# Fitting a minibinder to a molluscan RNase H-like domain

Let's begin with the surface that the binder covered. On the target, a reverse transcriptase RNase H-like domain-containing protein from Mollusca, it took in an exposed strand edge, the neighbouring helices and several loops, mixing hydrophobic patches with lysines and arginines.

Here is the target: MTKKGKPNRLEWSESAEHAFQSLKQALVKFPILKLPDIGQMFILQTDASNRGIGAVLLQHSGNEKLPVAYAGRKLKESEQNYATIEKECLAIIWAVSKFQRYLYGAEFLLETDHKPLIYLHQAKVNNARLMRWALSLQPYRFRLMSIKGKENVGADSLSRI

And here is the starting minibinder, 63 residues long: MKKLVKKKGYSVRFSDDDGSTMYFFAFKDIEKAKEYAKELYEFYTKKGYKMNEPKFDYVEYLN

Co-folded model of the target and the binder:
């Protein structure tokens, strides 16, 4: 009989919510923002948590990446039951759709962990939902860049709404 | 080299029937924010999204 566990630790806490609110306040207090320039390459960052998904759209301004827009939503009740890697796939699919105005028709840089897309391509043959997600990405051209969690603070923060 | 200065302005916030919220920032005056909001609202509704009326927030940003 396998040890099927209750979580060894809580994924979500009052202190985690407080830290999220503090991070949101810090981001609002010192934003470095730019208006979108349709003629330049966009950069999309995505992340997911147990309760939400988030994305940041950026562009270069000189040697810096500056945010252009943010997006976030809470996971639906059914989505909260997805595996962690499926939630990460959902964040990508959702973010690309929400920023379609900027991302369709030209190559963009997708900054996230590459494991979700590898998983998506492998698992879609056995799952109609994952197949629909994979098909929804088909019209887009992007390059995938893995980034460290600390470099993805904006998207991570928005995923923890 | 540009020296960053704290500026005051507006952001545009959208919510849709999917529960998503999008934030667009760094408008210097409310009329430019309204113009941009109208363009986005028309784009998303033409694509079939049901959108709440856009909200405008006062923000401080670096420029």
């Amino acid at each position: 009989m396998t040890k099927k566990g209750k979580p060894n630790r809580l994924e979500w806490s009052e202190s985690a919510e407080h830290a999220f609110q503090s991070l949101k306040q810090a981001l609002v207090k010192f934003p470095i923002l730019k208006l979108p320039d349709i003629g330049q390459m966009f950069i999309l960052q995505t992340d997911a948590s147990n309760r939400g998904i988030g994305a940041v759209l950026l562009q270069h301004s000189g040697n810096e990446k500056l945010p252009v827009a943010y997006a976030g939503r809470k996971l639906k009740e059914s989505e909260q039951n997805y595996a962690t890697i499926e939630k990460e796939c959902l964040a990508i699919i959702w973010a690309v759709s929400k920023f379609q105005r900027y991302l369709y028709g030209a190559e963009f840089l997708l900054e996230t962990d590459h494991k979700p897309l590898i998983y998506l391509h492998q698992a879609k043959v056995n799952n109609a939902r994952l197949m629909r997600w994979a098909l929804s990405l088909q019209p887009y051209r992007f390059r995938l860049m893995s980034i460290k969690g600390k470099e993805n603070v904006g998207a991570d923060s928005l995923s923890r709404i | 080299m540009k020296k960053l200065v704290k500026k005051k302005g507006y952001s545009v916030r959208f919510s849709d029937d999917d529960g998503s919220t999008m934030y667009f920032f760094a408008f210097k005056d409310i009329e430019k924010a309204k113009e941009y909001a109208k363009e986005l609202y028309e784009f998303y509704t033409k694509k079939g999204y049901k959108m709440n009326e856009p909200k405008f927030d006062y923000v401080e940003y670096l420029n």

All the structures and outcomes I describe were computed, not measured in an experiment. Each design was made from the best one so far, which I will call the parent.

## Leu62Val

We start near the binder's C terminus, where Leu62 only grazed target Pro31 and Ile32. Variant Leu62Val behaved in the predictions as a binder equivalent to the parent, which stayed. Valine rested against Ile32 and formed backbone hydrogen bonds with target Leu33 and Leu35, while binder Ser20 lost its packing against target Lys98. A smaller hydrophobic residue seemed acceptable here.

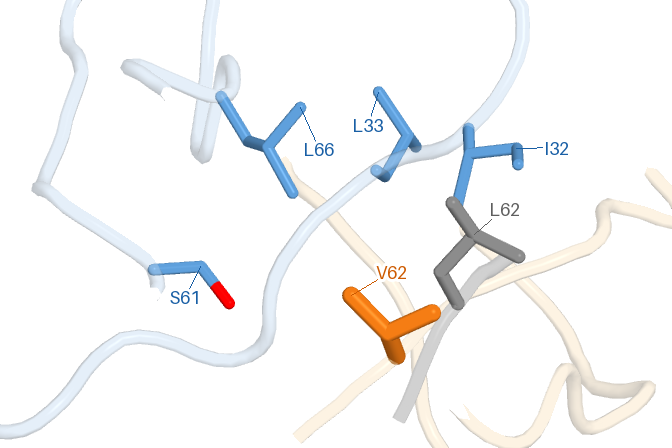
Leu62Val near target Ile32, Leu33 and Leu66, with the old binder laid onto the new pose, the old side chain gray, the new one orange and target residues blue. Dashes in these pictures mark polar contacts in a single prediction; the text follows the consensus of the predictions, so the two can differ.

## Ser20Gln

Binder Ser20, on the second strand, hydrogen-bonded to target Trp94 and lay against it and Lys98. With Ser20Gln in place, the binder was predicted to underperform the parent. The pose shifted, glutamine merely brushed target Gly72 and Arg73, and binder Thr21 and Tyr23 lost their backbone pairing with target Gly72 and Tyr70. The longer side chain probably could not fit with the strands in register.

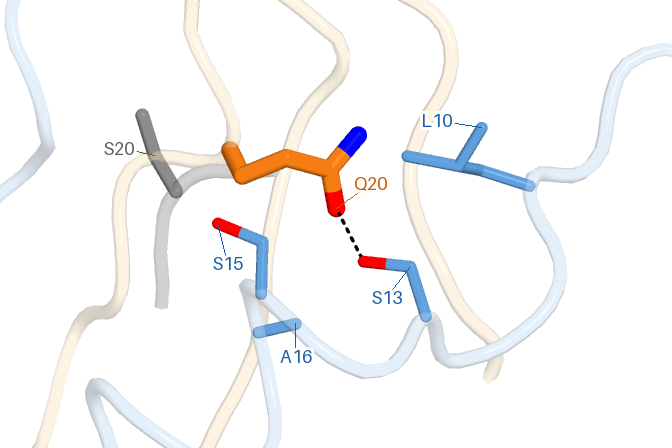
Ser20Gln with target Leu10, Ser13, Ser15 and Ala16, the old binder laid onto the new pose.

## Phe25Ile

Farther along that strand, binder Phe25 leaned on target Leu33 and Tyr70. The binder carrying Phe25Ile matched the parent in predicted binding and was not adopted. Isoleucine kept both contacts and added packing and a backbone hydrogen bond with target Val68. The patch apparently did not require an aromatic ring.

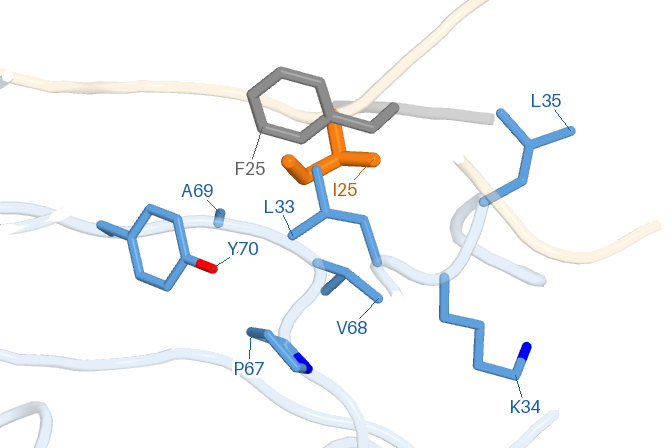
Phe25Ile among target Leu33, Val68 and Tyr70.

## Phe25Met and Tyr36Glu

This design changed Phe25 together with Tyr36, which reached from the binder's first helix to touch target Pro36 and hydrogen-bond to Tyr102. Given Phe25Met and Tyr36Glu, the variant was expected to surpass the parent in binding, and it became the new parent.

Methionine settled against target Pro36 and Tyr102, its backbone bonded to Val68. Glutamate kept the hydrogen bond to Tyr102 and added a salt bridge to target Arg101. Plausibly the flexible methionine took over the tyrosine's packing while the acid complemented a basic surface, but we cannot credit either mutation alone.

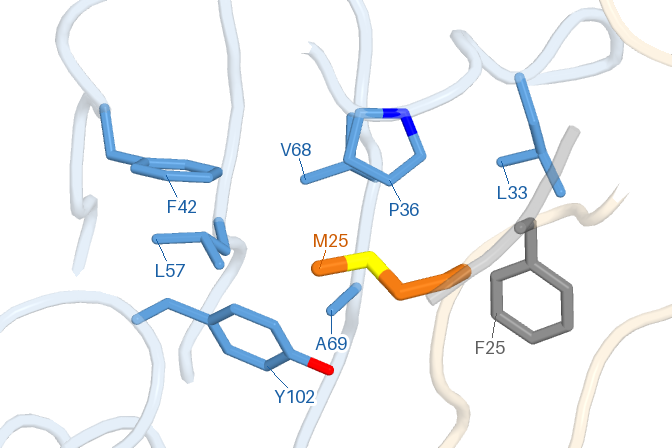
Phe25Met among target Leu33, Pro36, Val68 and Tyr102.

## Tyr44Thr

In the same helix, binder Tyr44 lay against target Lys98 and hydrogen-bonded to its backbone. Tyr44Thr greatly weakened predicted binding. The complex could not be modelled reliably, so I have no new contacts to describe. Threonine also has a hydroxyl, but it was probably too short to reach, and its branching suits helices poorly.

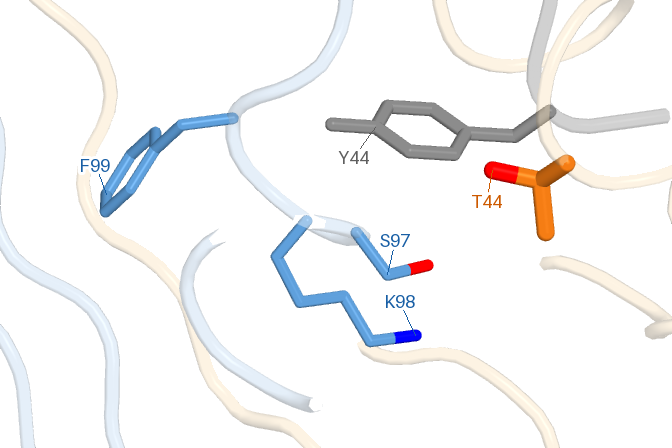
Tyr44Thr beside target Ser97, Lys98 and Phe99.

## Met51Tyr

Met51, in a binder loop, made only glancing contact with target Arg9 and Leu10. Variant Met51Tyr behaved computationally as a severely compromised binder, with no trustworthy placement on the target. Those light contacts do not explain so large a loss, although a rigid ring may have disturbed the loop.

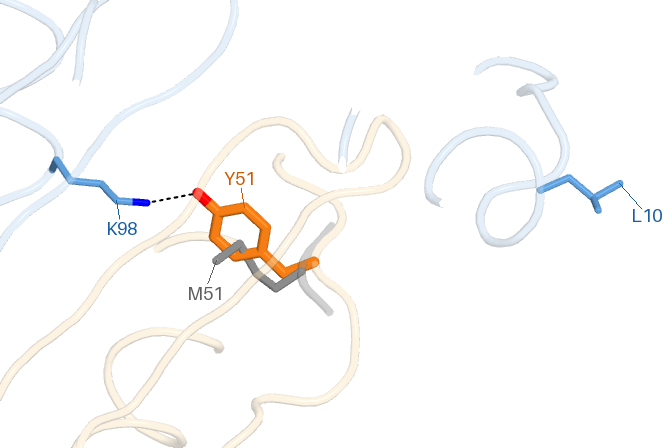
Met51Tyr with target Leu10 and Lys98.

## Met22Val

Back on the second strand, binder Met22 nestled against target Ala71 and Lys98. With Met22Val in place, the binder underperformed the parent in the predictions. Valine hardly reached target Tyr70 and Ala71, and binder Met25 lost its backbone bond to target Val68. Valine generally suits strands, but this site seemed to need methionine's reach.

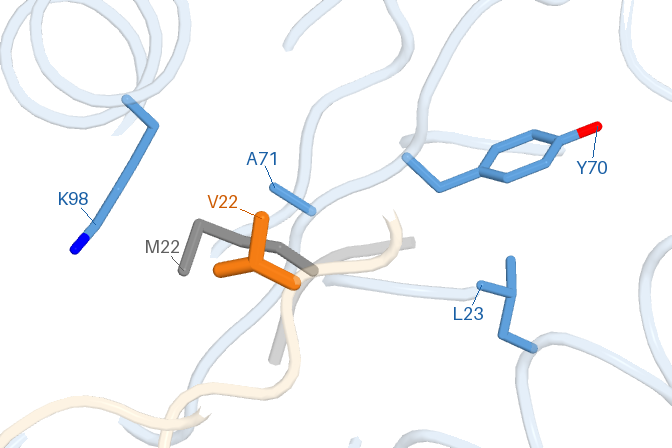
Met22Val near target Tyr70, Ala71 and Lys98.

## Ser20Asp and Phe43Leu

Binder Ser20 bonded to target Trp94 and touched Lys98, while Phe43, on the binder's helix, covered target Gln100 and Arg101. The binder carrying Ser20Asp and Phe43Leu fell far below the parent in predicted binding.

In a shifted pose, aspartate formed a salt bridge with target Lys74, leucine scarcely met Arg101, and binder Asp18 lost its salt bridge to Lys98. Either mutation could have been responsible. Notice that a new charge pair need not compensate for a disturbed interface.

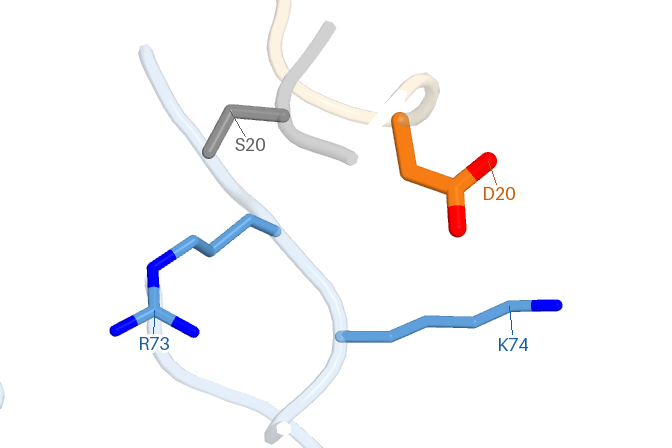
Ser20Asp near target Arg73 and Lys74, the old binder laid onto the new pose.

## Lys47Arg

Late in the helix, binder Lys47 hydrogen-bonded to target Gln100. Given Lys47Arg, the variant was expected to fall short of the parent in binding. Arginine only skimmed Gln100. Despite gains elsewhere, binder Asp18 lost its salt bridge to target Lys76, and binder Tyr49 its hydrogen bond to target Lys98. With the charge unchanged, side-chain geometry was the likely difference.

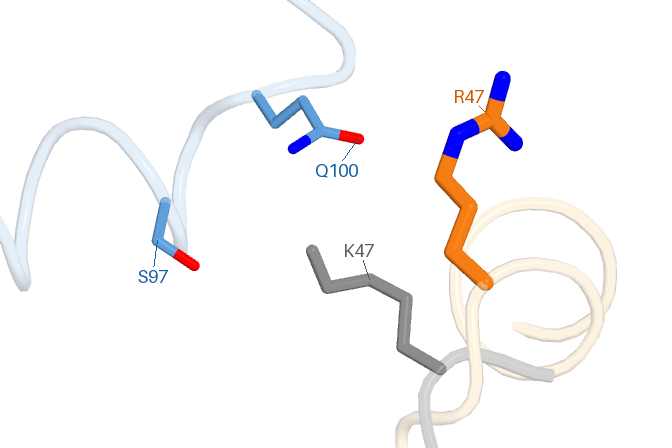
Lys47Arg beside target Ser97 and Gln100.

## Tyr23Val

On the second strand, binder Tyr23 contacted target Phe20, Leu27 and Tyr70, and paired with the Tyr70 backbone. Tyr23Val strengthened predicted binding and was carried forward.

Valine gave up Leu27 but kept the other contacts, including the backbone bond. Binder Met25 gained packing against target Leu33 and Lys34, and binder Lys6 against target Ile32. A compact, strand-favoring residue may have let the neighbouring surfaces fit together more closely.

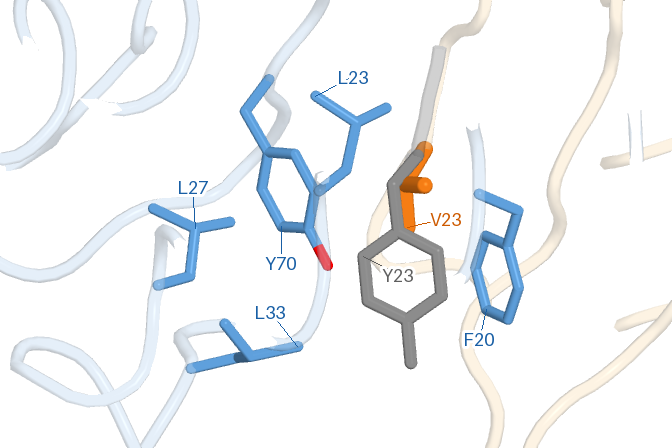
Tyr23Val among target Phe20, Leu27 and Tyr70.

## Ser20Glu and Glu53Tyr

In this parent, binder Ser20 still bonded to target Trp94, and the binder's loop residue Glu53 lay along target Arg9 in a salt bridge. The variant with Ser20Glu and Glu53Tyr behaved as a far poorer binder in the calculations, which gave no dependable pose. The mutations cannot be separated, but every design that replaced Ser20 had lost ground, suggesting a need for its small hydroxyl side chain.

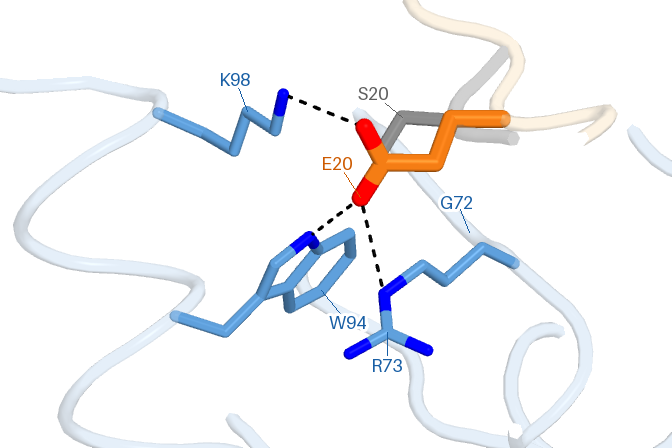
Ser20Glu among target Gly72, Arg73, Trp94 and Lys98.

## Met51Lys

By now, binder Met51 made a backbone hydrogen bond with target Leu10. With Met51Lys in place, the binder was predicted to underperform the parent. Lysine found no lasting partner, and the links from binder Asp18 to target Lys76 and from binder Glu60 to target Leu33 disappeared. Since tyrosine had also fared badly, a flexible, nonpolar side chain may have helped position this loop.

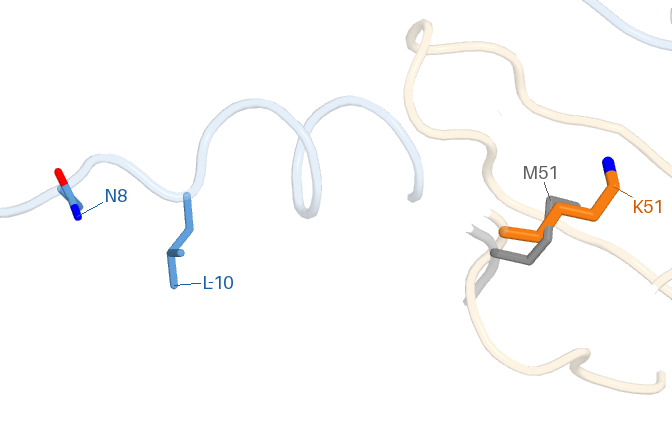
Met51Lys near target Asn8 and Leu10.

## Asp17Val

Binder Asp17, in the loop between the first two strands, had only a faint contact with target Leu10. The binder carrying Asp17Val trailed the parent in modelled binding. Valine made no consistent target contact, and its neighbour Asp18 lost the salt bridge to target Lys76. The effect was probably indirect, since aspartate suits turns better than valine does.

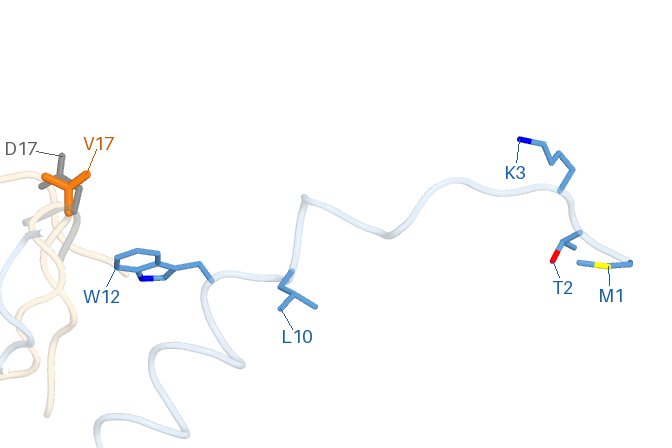
Asp17Val with target Lys3, Leu10 and Trp12.

## Asn52Ser

The binder's loop residue Asn52 rested against target Trp12. Given Asn52Ser, the variant was expected to surpass the parent in binding, and it took over as parent. Serine kept Trp12 and also contacted target Leu10, although binder Val59 lost its packing against target Leu33. Perhaps the smaller residue let the loop lie closer to the target.

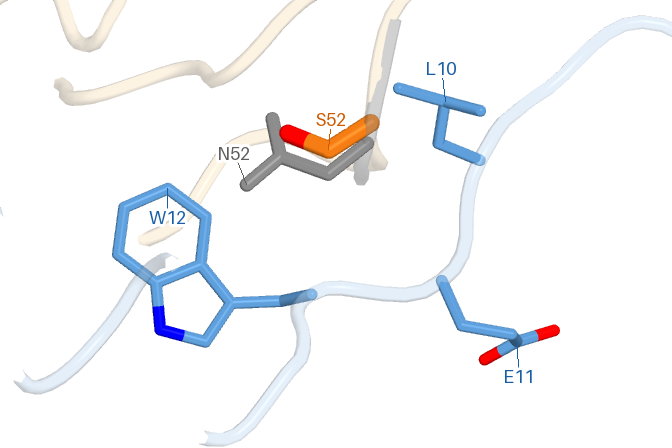
Asn52Ser beside target Leu10, Glu11 and Trp12.

## Glu53Arg and Leu62Met

Binder Glu53 formed its salt bridge with target Arg9, while binder Leu62 now touched target Ile32 and Leu66 and made backbone bonds with Leu33 and Leu35. Together, Glu53Arg and Leu62Met left predicted binding essentially unchanged, so the parent stayed.

Methionine reproduced leucine's contacts, and arginine still lay against Arg9 despite their like charges. The salt bridge may have contributed little, unless the two mutations offset each other.

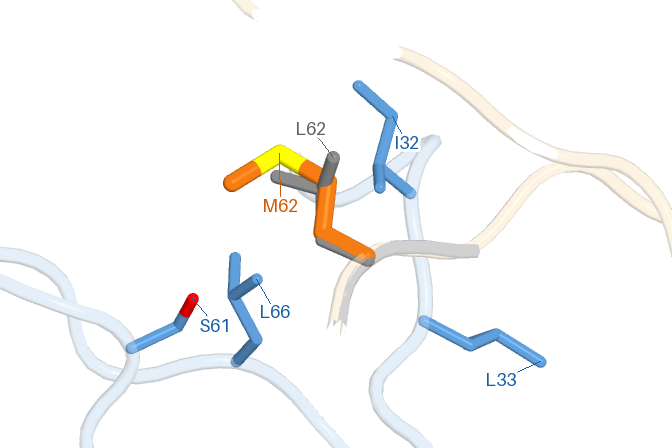
Leu62Met among target Ile32, Leu33, Ser61 and Leu66.

## Phe14Val

On the first strand, binder Phe14 just grazed target Trp12. Variant Phe14Val behaved as a compromised binder in the predictions. Valine's contact with Trp12 was equally slight, and distant binder Asn63 lost a backbone hydrogen bond to target Ser61. The local contacts do not explain the result; the ring may have supported the binder's own fold.

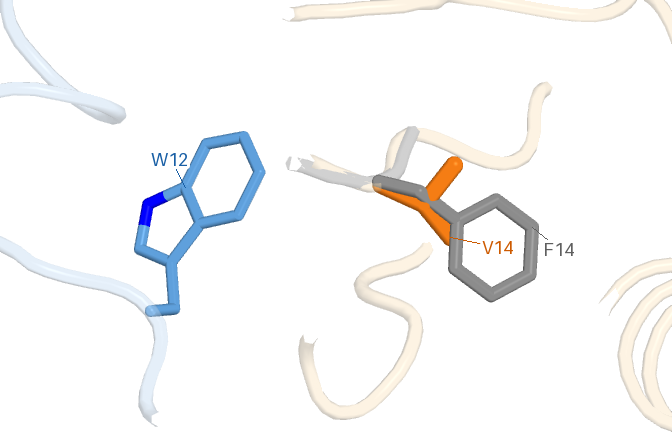
Phe14Val near target Trp12.

## Glu60Ile

On the third strand, binder Glu60 paired with the backbone of target Leu33. With Glu60Ile in place, the binder underperformed the parent in computed binding. Isoleucine lost that bond and only brushed target Pro31 and Leu33. Backbone bonds from binder Leu62 to target Leu35 and from binder Asn63 to target Ser61 went too, suggesting that the tail had slipped out of alignment.

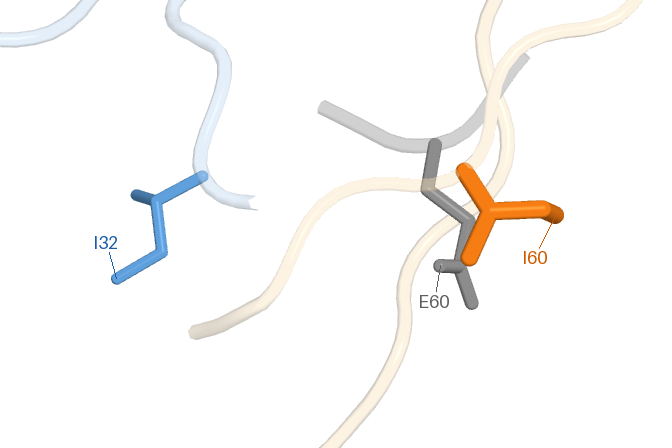
Glu60Ile beside target Ile32.

## Tyr41Glu

From the first helix, binder Tyr41 leaned against target Arg9. The binder carrying Tyr41Glu roughly matched the parent in predicted binding and was not kept. Glutamate formed a salt bridge with Arg9, while binder Glu53 lost its packing against that arginine. One interaction seems to have been traded for another of similar worth.

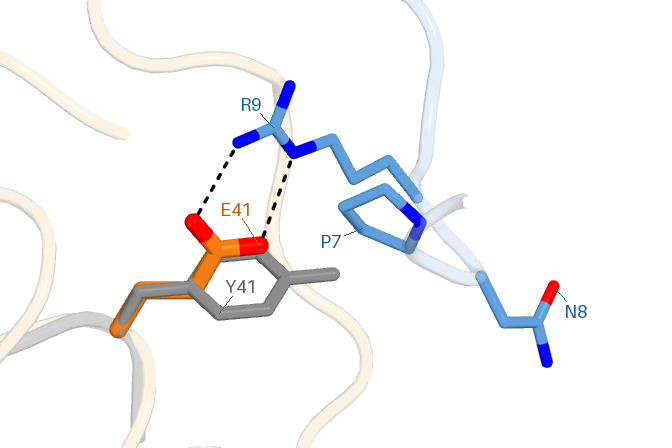
Tyr41Glu near target Pro7, Asn8 and Arg9.

## Met25Phe and Leu62Glu

Binder Met25 contacted target Leu33 through Pro36 as well as Val68, and binder Leu62 sat against target Ile32 and Leu66, with backbone bonds to Leu33 and Leu35. Given Met25Phe and Leu62Glu, the variant was expected to fall short of the parent in binding.

Phenylalanine kept Leu33 and Val68 but exchanged target Lys34 through Pro36 for Pro67, Ala69 and Tyr70. Glutamate retained leucine's packing and bonded to target Ser61, but lost the backbone bond to Leu35. The cost could have come from the redirected ring, from a charge on a hydrophobic patch, or from both.

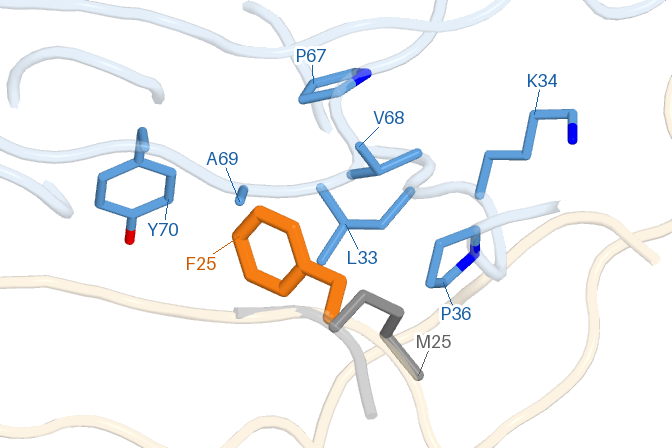
Met25Phe among target Leu33, Pro36, Pro67, Val68 and Tyr70.

## The resulting design

The best design overall was the one made by Asn52Ser, which also carried Tyr23Val, Phe25Met and Tyr36Glu. It was predicted to bind far better than the starting design, with a confidently modelled interface.

Here is its sequence: MKKLVKKKGYSVRFSDDDGSTMVFMAFKDIEKAKEEAKELYEFYTKKGYKMSEPKFDYVEYLN

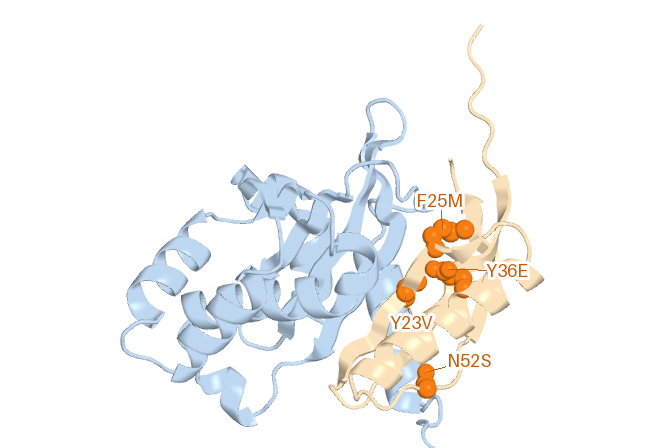
The whole final complex, with the target pale blue, the binder pale orange and the side chains changed by Tyr23Val, Phe25Met, Tyr36Glu and Asn52Ser as orange spheres.

## What this target wants from a binder

So what should you take away? The predictions favored a binder strand paired with the backbone of target Val68, Tyr70 and Gly72. Along that strand, they preferred a small serine at 20 beside target Trp94, a long hydrophobic residue at 22 and a compact one at 23. Position 25 accepted several hydrophobic shapes, with methionine favored in combination with glutamate at 36.

Around the strand, the best model set acids against the target's basic residues: binder Asp16 and Asp18 faced the cluster of Arg73, Lys76 and Lys98, and binder Glu36 and Glu39 faced Arg101. Binder Phe43, Tyr44 and Lys47 supplied aromatic packing and hydrogen bonds along target Ser97 to Arg101. At the edges, the predictions favored binder Met51 and a small Ser52 near target Leu10 and Trp12, and a tail whose backbone paired with target Leu33 and Leu35. There was room for variation at binder position 41, among hydrophobic residues at 62, and possibly at 53.

They argued against larger or acidic residues at binder position 20, shorter ones at 22 or 44, arginine at 47, tyrosine or lysine at 51, and isoleucine at 60. They also favored keeping Phe14 and Asp17 over valine, a reminder that a binder residue can matter even when it hardly meets the target.